The target is proteasome assembly chaperone 3 from Chironomidae.

Target sequence: MPTNNEAFEYLEAFEISGEHTEFVVQKFQNRTLIIITQFNKIGNFYTVKNQVFNDQNALASRSTQIFDIQQKFGPQSIEIEGAVRYLMNFIDTSHEILISLSLKNPEEIEKEILDKIKDVLTKISVLMK

Starting binder: MKLTKKDYELAAKYADAILNRVLFKPKESKEEREEIFLYLYEFIVNQMEDMLKEGKKPEDLKQ

Predicted complex (target, then binder):
């Protein structure tokens, strides 16, 4: 914890499939920072913008969301980017999000792990509105 | 519109706090840690600059 009276909006750790997983969320005026890390590492950053809510080309209703996801730091990973895209569907995103998702096995992400992370993000999504 | 020295110091405090919170036992090299710090610092400065454009005080970063 910082000693300068600044506190993060959400700090919690869970065991997810046997891995210590930390969640850090800090909401700023126009942007939200999300850090999800297993094993105390930041290996990437992605920016996420909700680009096209008004461009409804899909026949399926509002479940179609278009995210502009850009890697800003760290090694390229299609798997992590896909996981970020999945998770963003469960956060009500009105502004830019900066997210780091650092998993122990980033090349083979188990759906069970991702769904547990989703459950945590869903729980705290009200803090990010 | 211009950020003050105090604003940059606040941005650095946030970047440092975030970095130290999640990298308690880091495996990153010194160079990697510096790179992550600078990126976080720049992210927070950009937030402050957006606030200035809206006529808001940078020190009100958190709602």
């Amino acid at each position: 914890m910082p000693t300068n009276n600044e506190a993060f909006e959400y700090l919690e750790a869970f065991e997810i499939s046997g891995e210590h997983t930390e969640f850090v969320v800090q909401k700023f005026q126009n942007r939200t920072l999300i850090i999800i890390t297993q094993f105390n590492k930041i290996g990437n950053f992605y920016t996420v913008k909700n680009q096209v809510f008004n461009d409804q080309n899909a026949l399926a209703s509002r479940s179609t969301q278009i995210f502009d996801i850009q890697q800003k730091f760290g090694p390229q990973s299609i798997e992590i980017e896909g996981a970020v895209r999945y998770l963003m569907n469960f956060i009500d995103t009105s502004h830019e999000i900066l997210i780091s998702l650092s998993l122990k096995n980033p090349e083979e992400i188990e759906k069970e792990i991702l769904d547990k992370i989703k459950d945590v993000l869903t729980k705290i999504s009200v803090l990010m509105k | 519109m211009k950020l003050t020295k105090k604003d940059y110091e606040l941005a650095a405090k946030y970047a440092d706090a975030i970095l130290n919170r999640v990298l308690f036992k880091p495996k990153e090299s010194k160079e990697e840690r510096e790179e992550i710090f600078l990126y976080l610092y720049e992210f927070i400065v950009n937030q402050m600059e957006d606030m200035l454009k809206e006529g808001k005080k940078p020190e009100d970063l958190k709602q």

Everything said here about structure and binding comes from computational predictions, not from measurements.

## Mutant 1

What happens with leucine in place of Ala17 in the binder's first helix and glutamate in place of Asp50 in its second?

Result: The mutant is inferior by the score, so the starting design remains the current lead. Leu17 gains contact with target Ala7 and Phe8, but the longer Glu50 loses aspartate's salt bridge to target Arg31, and binder Gln47 loses contacts nearby. The broken bridge may be responsible, though neither mutation is tested alone.

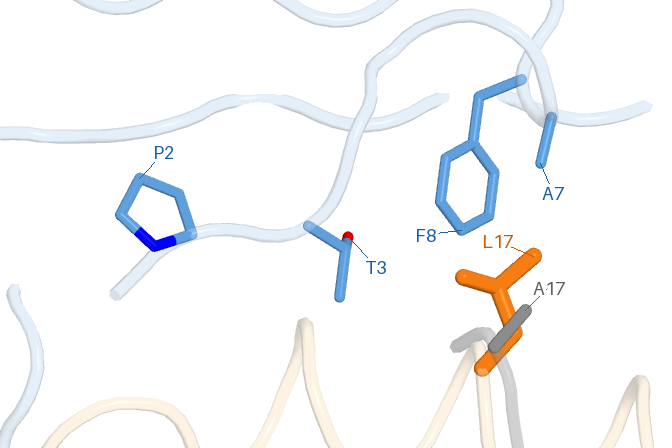
Leucine in place of Ala17 near target Ala7 and Phe8, with the old side chain gray, the new one orange and target residues blue. Each close-up shows one of several predicted models, with close polar atoms joined by dashes; the text goes by what most predictions agree on, which may be fewer bonds.

## Mutant 2

How does the second helix fare with glycine in place of Glu35 and phenylalanine in place of Tyr39?

Result: Predicted affinity is higher, and this becomes the current lead. Phe39 keeps tyrosine's contacts with target Phe45, Lys72 and Leu98 and adds Phe73, from which position 35 largely withdraws. Shedding a charge and a hydroxyl may suit this mostly hydrophobic patch.

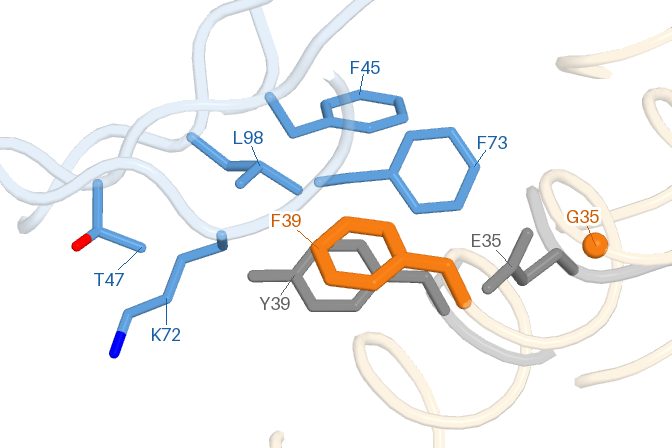
Phenylalanine in place of Tyr39 and glycine in place of Glu35, with target Phe45, Lys72, Phe73 and Leu98.

## Mutant 3

What does leucine in place of Phe43 do, midway along the same helix?

Result: Predicted affinity is far lower, and the binder has no reliable placement on the target. Phe43 lies against target Phe28, Arg31 and Leu98. Leucine is also hydrophobic, so the site probably needs the size or flat face of an aromatic ring.

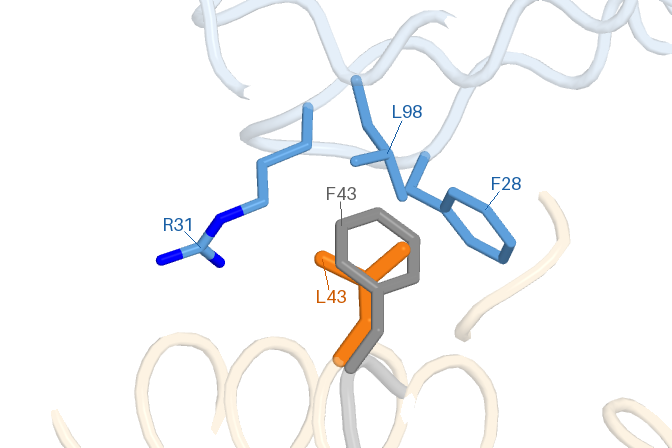
Leucine in place of Phe43, with target Phe28, Arg31 and Leu98.

## Mutant 4

What follows from glutamine in place of Glu32, tyrosine in place of Phe39, lysine in place of Glu54 and phenylalanine in place of Leu61?

Result: The combination is predicted to be strongly deleterious, and the modelled complex is too uncertain to read. In the current lead, Glu32 forms a salt bridge with target Lys41, Phe39 occupies the hydrophobic patch, Glu54 grazes target Asn30, and Leu61 rests on target Phe28. No single mutation can be blamed.

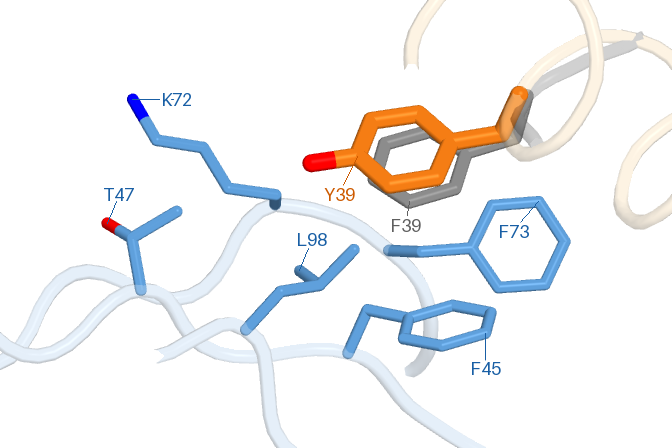
Tyrosine in place of Phe39, with target Phe45, Lys72, Phe73 and Leu98.

## Mutant 5

How about methionine in place of Leu40 in the second helix and histidine in place of Lys62 in the binder's tail?

Result: By the score, this mutant is far inferior. Met40 still meets target Phe45, while His62 gives up lysine's contact with target Ala7 and only brushes Gln26 and Lys27. These modest shifts do not explain so large a drop.

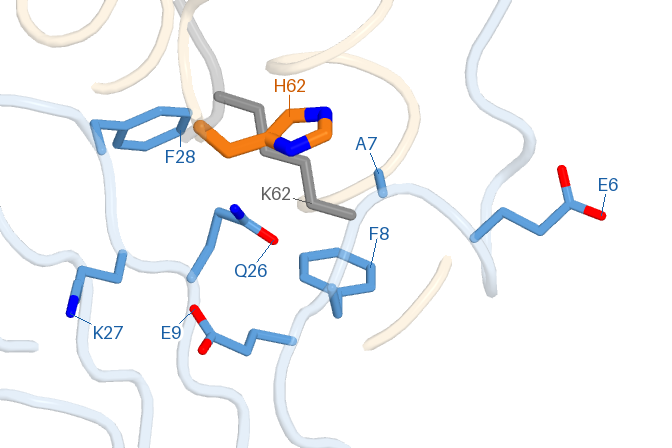
Histidine in place of Lys62, near target Ala7, Gln26 and Lys27.

## Mutant 6

What is the effect of arginine in place of Lys62?

Result: The mutation is predicted to be beneficial and joins the current lead. Lysine rests only on target Ala7. Arginine forms a salt bridge with target Glu9, hydrogen-bonds to the backbone at Asn5, Ala7 and Lys27, and lies against Gln26 and Phe28. The charge is unchanged, so the gain likely comes from the guanidinium group, which can serve several acceptors at once.

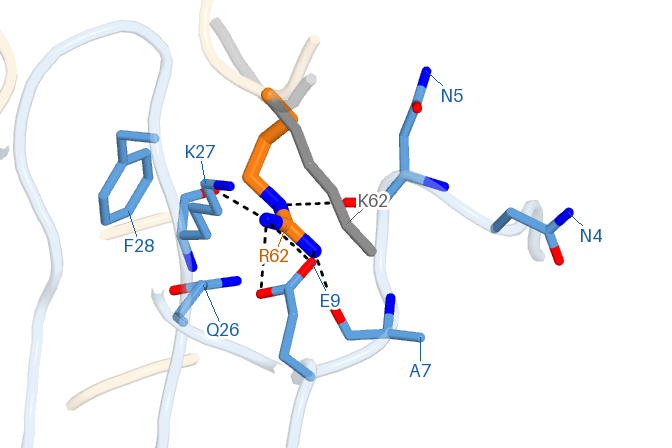
Arginine in place of Lys62, among target Asn5, Ala7, Glu9, Gln26, Lys27 and Phe28.

## Mutant 7

What comes of glycine in place of Pro26 and glutamine in place of Glu28 in the loop between the helices, plus alanine in place of Gly35 and tryptophan in place of Phe43?

Result: The mutant is superior by the score, and all four mutations enter the current lead. Trp43 keeps phenylalanine's partners and adds target Leu33 and a backbone hydrogen bond with Arg31. Ala35 restores contact with target Phe73. Gln28 keeps glutamate's contacts with target Lys41 and Ile42, while Gly26 drops proline's faint touch on target Asn40. The larger ring and alanine's preference for helices may both help, but their shares cannot be separated.

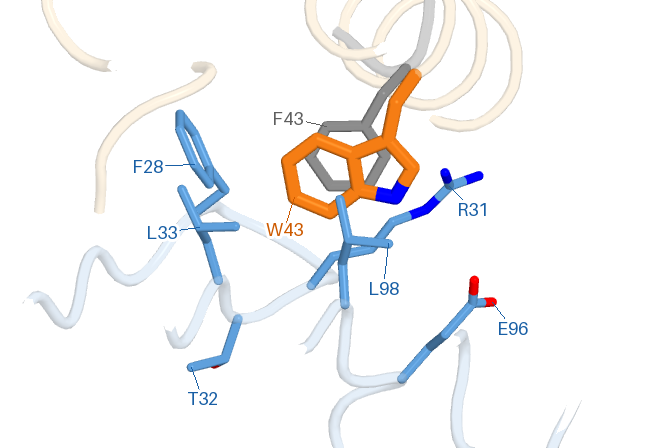
Tryptophan in place of Phe43, with target Phe28, Arg31, Leu33 and Leu98.

## Mutant 8

How does the first helix respond to arginine in place of Ala17?

Result: The mutation is predicted to be neutral and is not kept. Alanine only skims target Phe8, whereas arginine reaches target Glu6 and hydrogen-bonds to its backbone. Binder Gln47 and Glu54 lose hydrogen bonds to target Asn30, perhaps offsetting the gain.

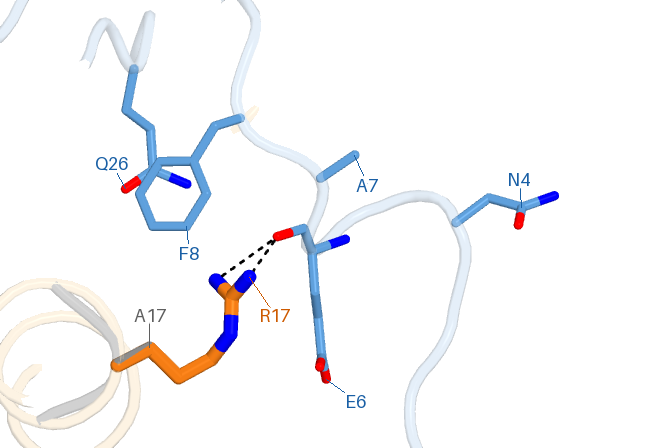
Arginine in place of Ala17, near target Glu6 and Phe8.

## Mutant 9

What happens with glycine in place of Ile36 in the second helix?

Result: Predicted affinity falls. Isoleucine nestles among target Ile42, Phe45 and Phe73, while glycine retains only a trace of contact with Phe73. Removing the side chain probably leaves a hydrophobic gap and may loosen the helix.

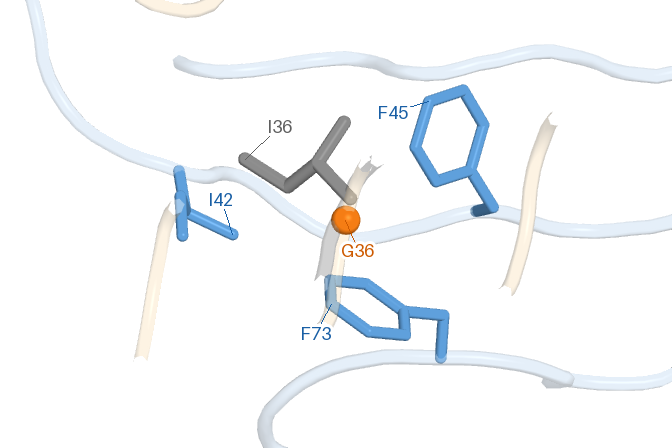
Glycine in place of Ile36, with target Ile42, Phe45 and Phe73.

## Mutant 10

What changes with valine in place of Gln47, further along that helix?

Result: The score is essentially level, and glutamine stays. Gln47 contacts target Phe28 and Arg31 and hydrogen-bonds to the backbone at Asn30 and Arg31. Valine keeps only the packing against Arg31. Such bonds may add little net stability, since water can satisfy the same groups.

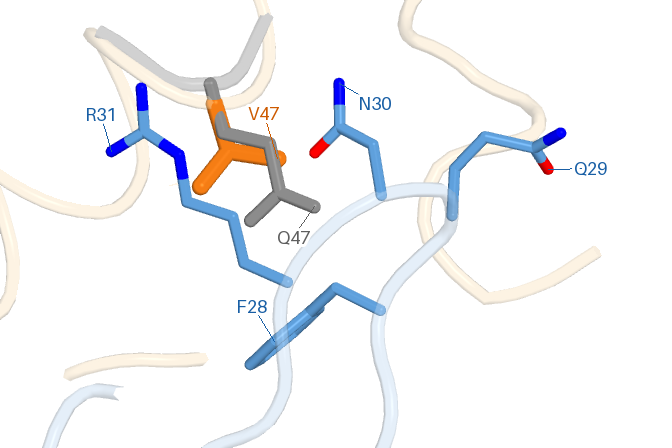
Valine in place of Gln47, beside target Phe28, Asn30 and Arg31.

## Mutant 11

What does arginine in place of Lys27 do in the connecting loop?

Result: Predicted affinity is about the same, so the current lead stands. Lysine lies along target Asn40 and Lys41. Arginine keeps Lys41 and trades Asn40 for target Phe39, hydrogen-bonding to its backbone, in what seems an even exchange.

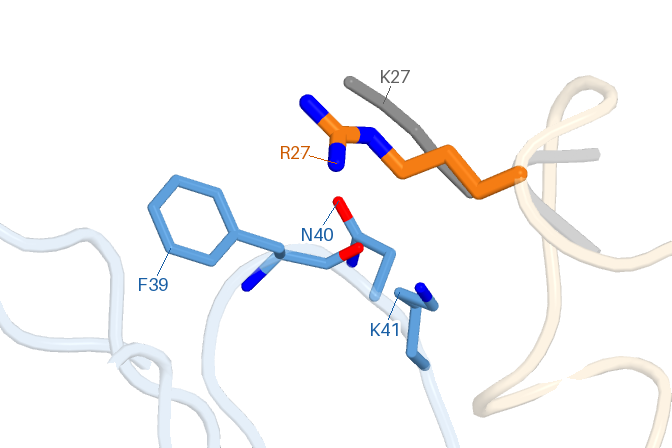
Arginine in place of Lys27, with target Phe39, Asn40 and Lys41.

## Mutant 12

How does arginine in place of Ala17 fare alongside leucine in place of Ile44 in the second helix?

Result: The pair is predicted to be neutral and is set aside. Arg17 again bonds to target Glu6, and Leu44 reaches target Phe28, which isoleucine does not. However, binder Gln47 leaves Phe28 and binder Arg21 loses its salt bridge to target Glu22, so gains and losses may cancel.

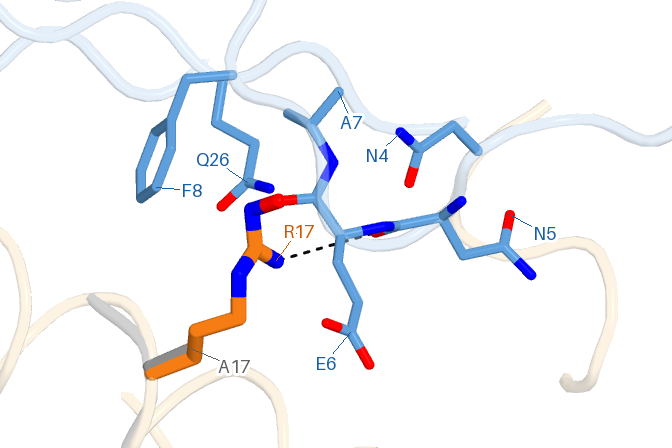
Arginine in place of Ala17, near target Glu6, Ala7 and Phe8.

## Mutant 13

What about valine in place of Arg21 in the first helix and leucine in place of Lys27?

Result: The mutant roughly ties the current lead by the score and is not adopted. Val21 preserves contact with target Phe8 and Leu11 but cannot form the salt bridge to Glu22. Leu27 keeps target Lys41 and loses Asn40. Neither positive charge appears essential.

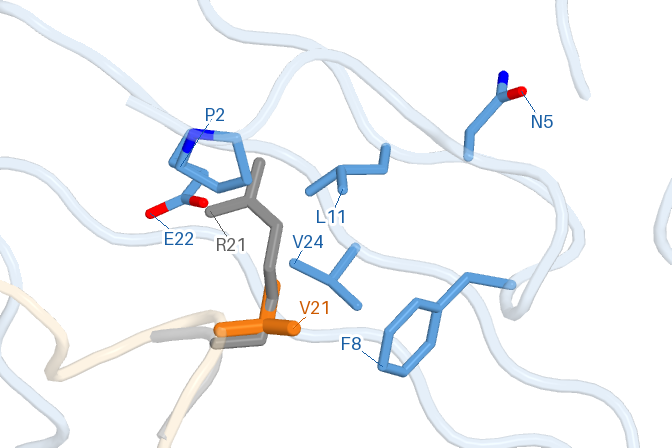
Valine in place of Arg21, with target Phe8, Leu11 and Glu22.

## Mutant 14

What is the effect of methionine in place of Ile18 in the first helix?

Result: This mutation is predicted to be deleterious. Both residues contact target Leu33, but methionine swaps target Phe8 for Phe28, and binder Arg62 loses its bond to the backbone of target Lys27. Branched isoleucine may fit this spot better than a flexible, straight chain.

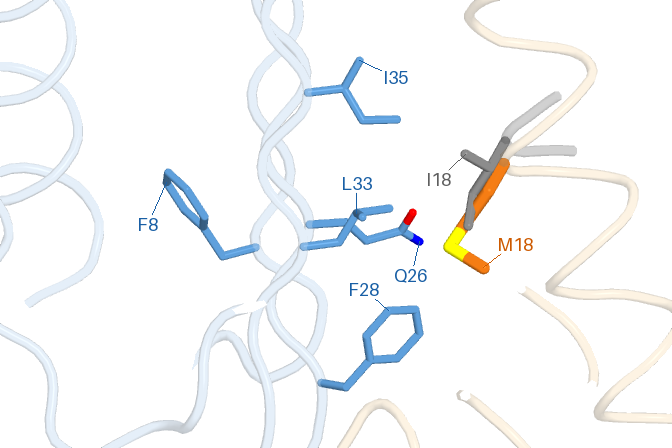
Methionine in place of Ile18, with target Phe8, Phe28 and Leu33.

## Mutant 15

How does the tail respond to methionine in place of Asp60?

Result: Predicted affinity drops sharply. Aspartate has only slight contact with target Gln29, while methionine settles on target Phe28. Binder Gln47 and Glu54 lose their hydrogen bonds to target Asn30 and Arg31, but similar losses are tolerated in mutant 10. Aspartate may instead help shape the tail, though the contacts leave this open.

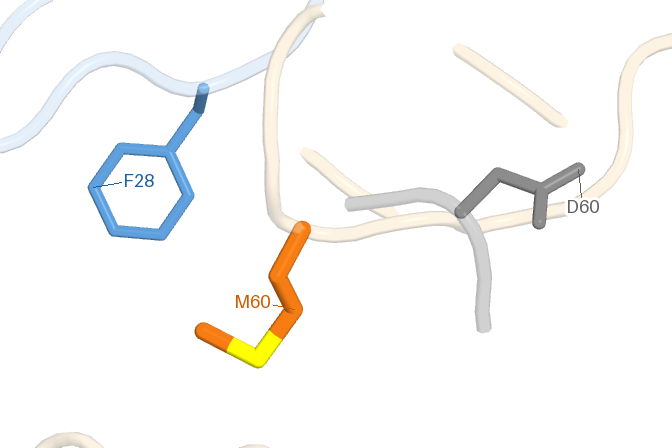
Methionine in place of Asp60 near target Phe28, with the old binder laid onto the new pose.

## Mutant 16

What follows from lysine in place of Ala35 and tryptophan in place of Leu61?

Result: The score ranks this mutant inferior. Lys35 still contacts target Phe73, and Trp61 keeps both target Phe28 and the backbone hydrogen bond with Gln29. Elsewhere, binder Ile18 and Arg21 leave target Phe8, and Arg21's salt bridge breaks. The added bulk may shift the binder.

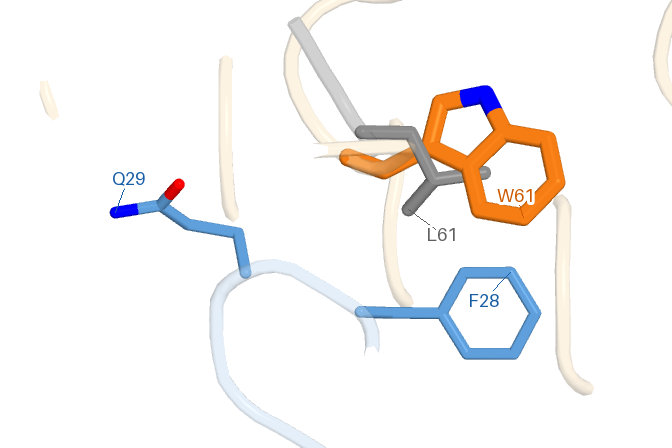
Tryptophan in place of Leu61, with target Phe28 and Gln29.

## Mutant 17

What does arginine in place of Lys56 do, just past the second helix?

Result: The swap is predicted to be neutral, and lysine stays. Lys56 rests on target Gln29, whereas arginine only grazes Gln29 and Asn30. That contact probably contributes little.

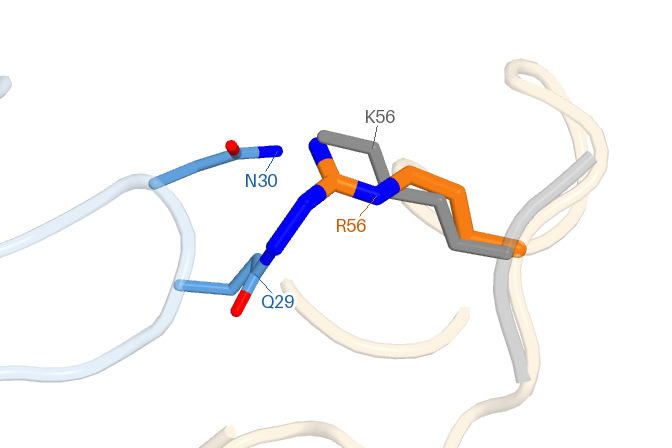
Arginine in place of Lys56, near target Gln29 and Asn30.

## Mutant 18

What happens with glutamate in place of Gln28, tyrosine in place of Phe39, phenylalanine in place of Trp43 and lysine in place of Arg62?

Result: Predicted affinity is much lower with these starting residues restored. Lys62 loses arginine's salt bridge and hydrogen bonds. Tyr39 bonds to the backbone of target Lys72 but leaves Phe45 and Leu98, Phe43 loses the bond with target Arg31, and Glu28 keeps glutamine's contacts. Mutant 6 suggests that position 62 explains part of the drop.

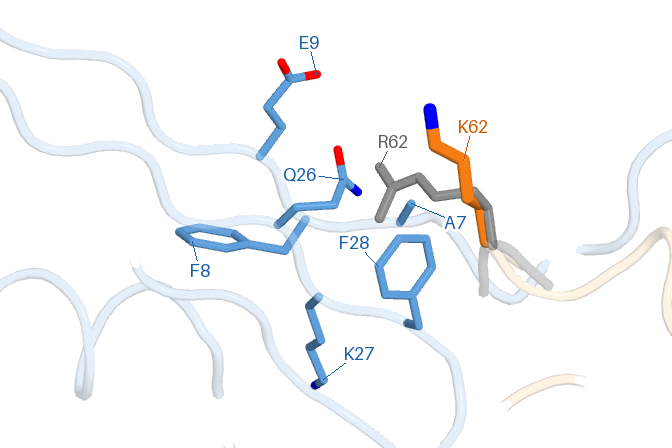
Lysine in place of Arg62, with target Ala7, Glu9 and Phe28.

## Mutant 19

How does lysine in place of Glu54 fare, at the end of the second helix?

Result: The score hardly moves, and glutamate is retained. Lysine gives up the hydrogen bond to target Asn30, which appears dispensable. This tolerance suggests the charge reversal alone does not explain mutant 4.

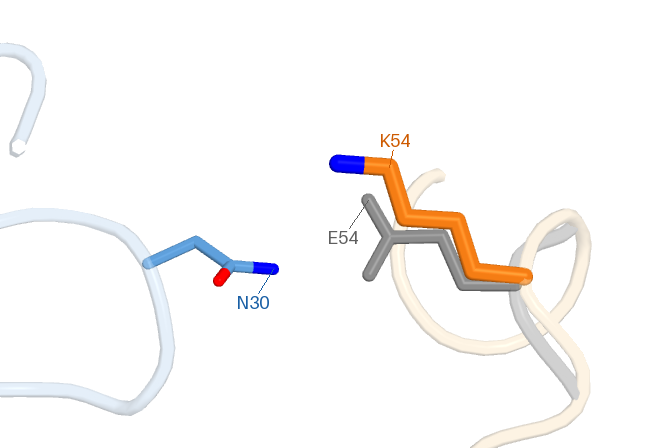
Lysine in place of Glu54, beside target Asn30.

## What the predictions favor

The best design is mutant 7, far superior to the start by the score and with a confidently predicted interface. It carries Gly26, Gln28, Ala35, Phe39, Trp43 and Arg62.

Final binder: MKLTKKDYELAAKYADAILNRVLFKGKQSKEEREAIFLFLYEWIVNQMEDMLKEGKKPEDLRQ

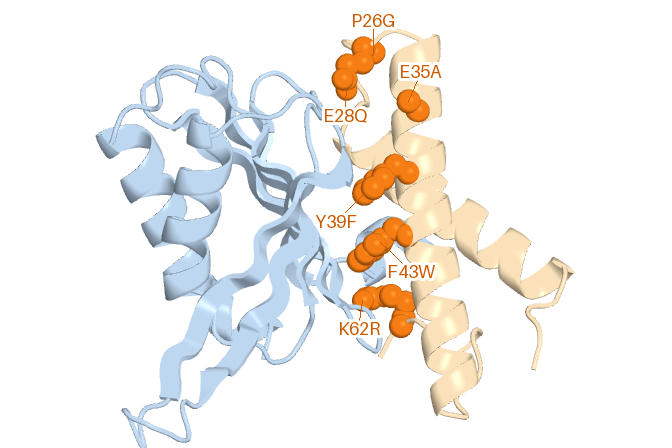
The final complex, with the target pale blue, the binder pale orange and side chains that differ from the start as orange spheres.

The predictions favor a binder that covers the target's hydrophobic strands. Binder position 43 needs a large aromatic against target Phe28, Arg31, Leu33 and Leu98. Ile36 and Phe39 suit the patch around target Phe45 and Phe73, and Ile18 spans target Phe8 and Leu33. The clearest polar preference is arginine at binder position 62, pairing with target Glu9 and nearby backbone.

Binder positions 17, 21, 27, 44, 47, 54 and 56 accept at least one substitution with little predicted change, so extra contacts there need not help. The predictions argue against shrinking positions 36 or 43 and against methionine at 18 or 60. Changing Asp50 or enlarging Ala35 or Leu61 also looks risky, although that evidence comes only from combined mutations.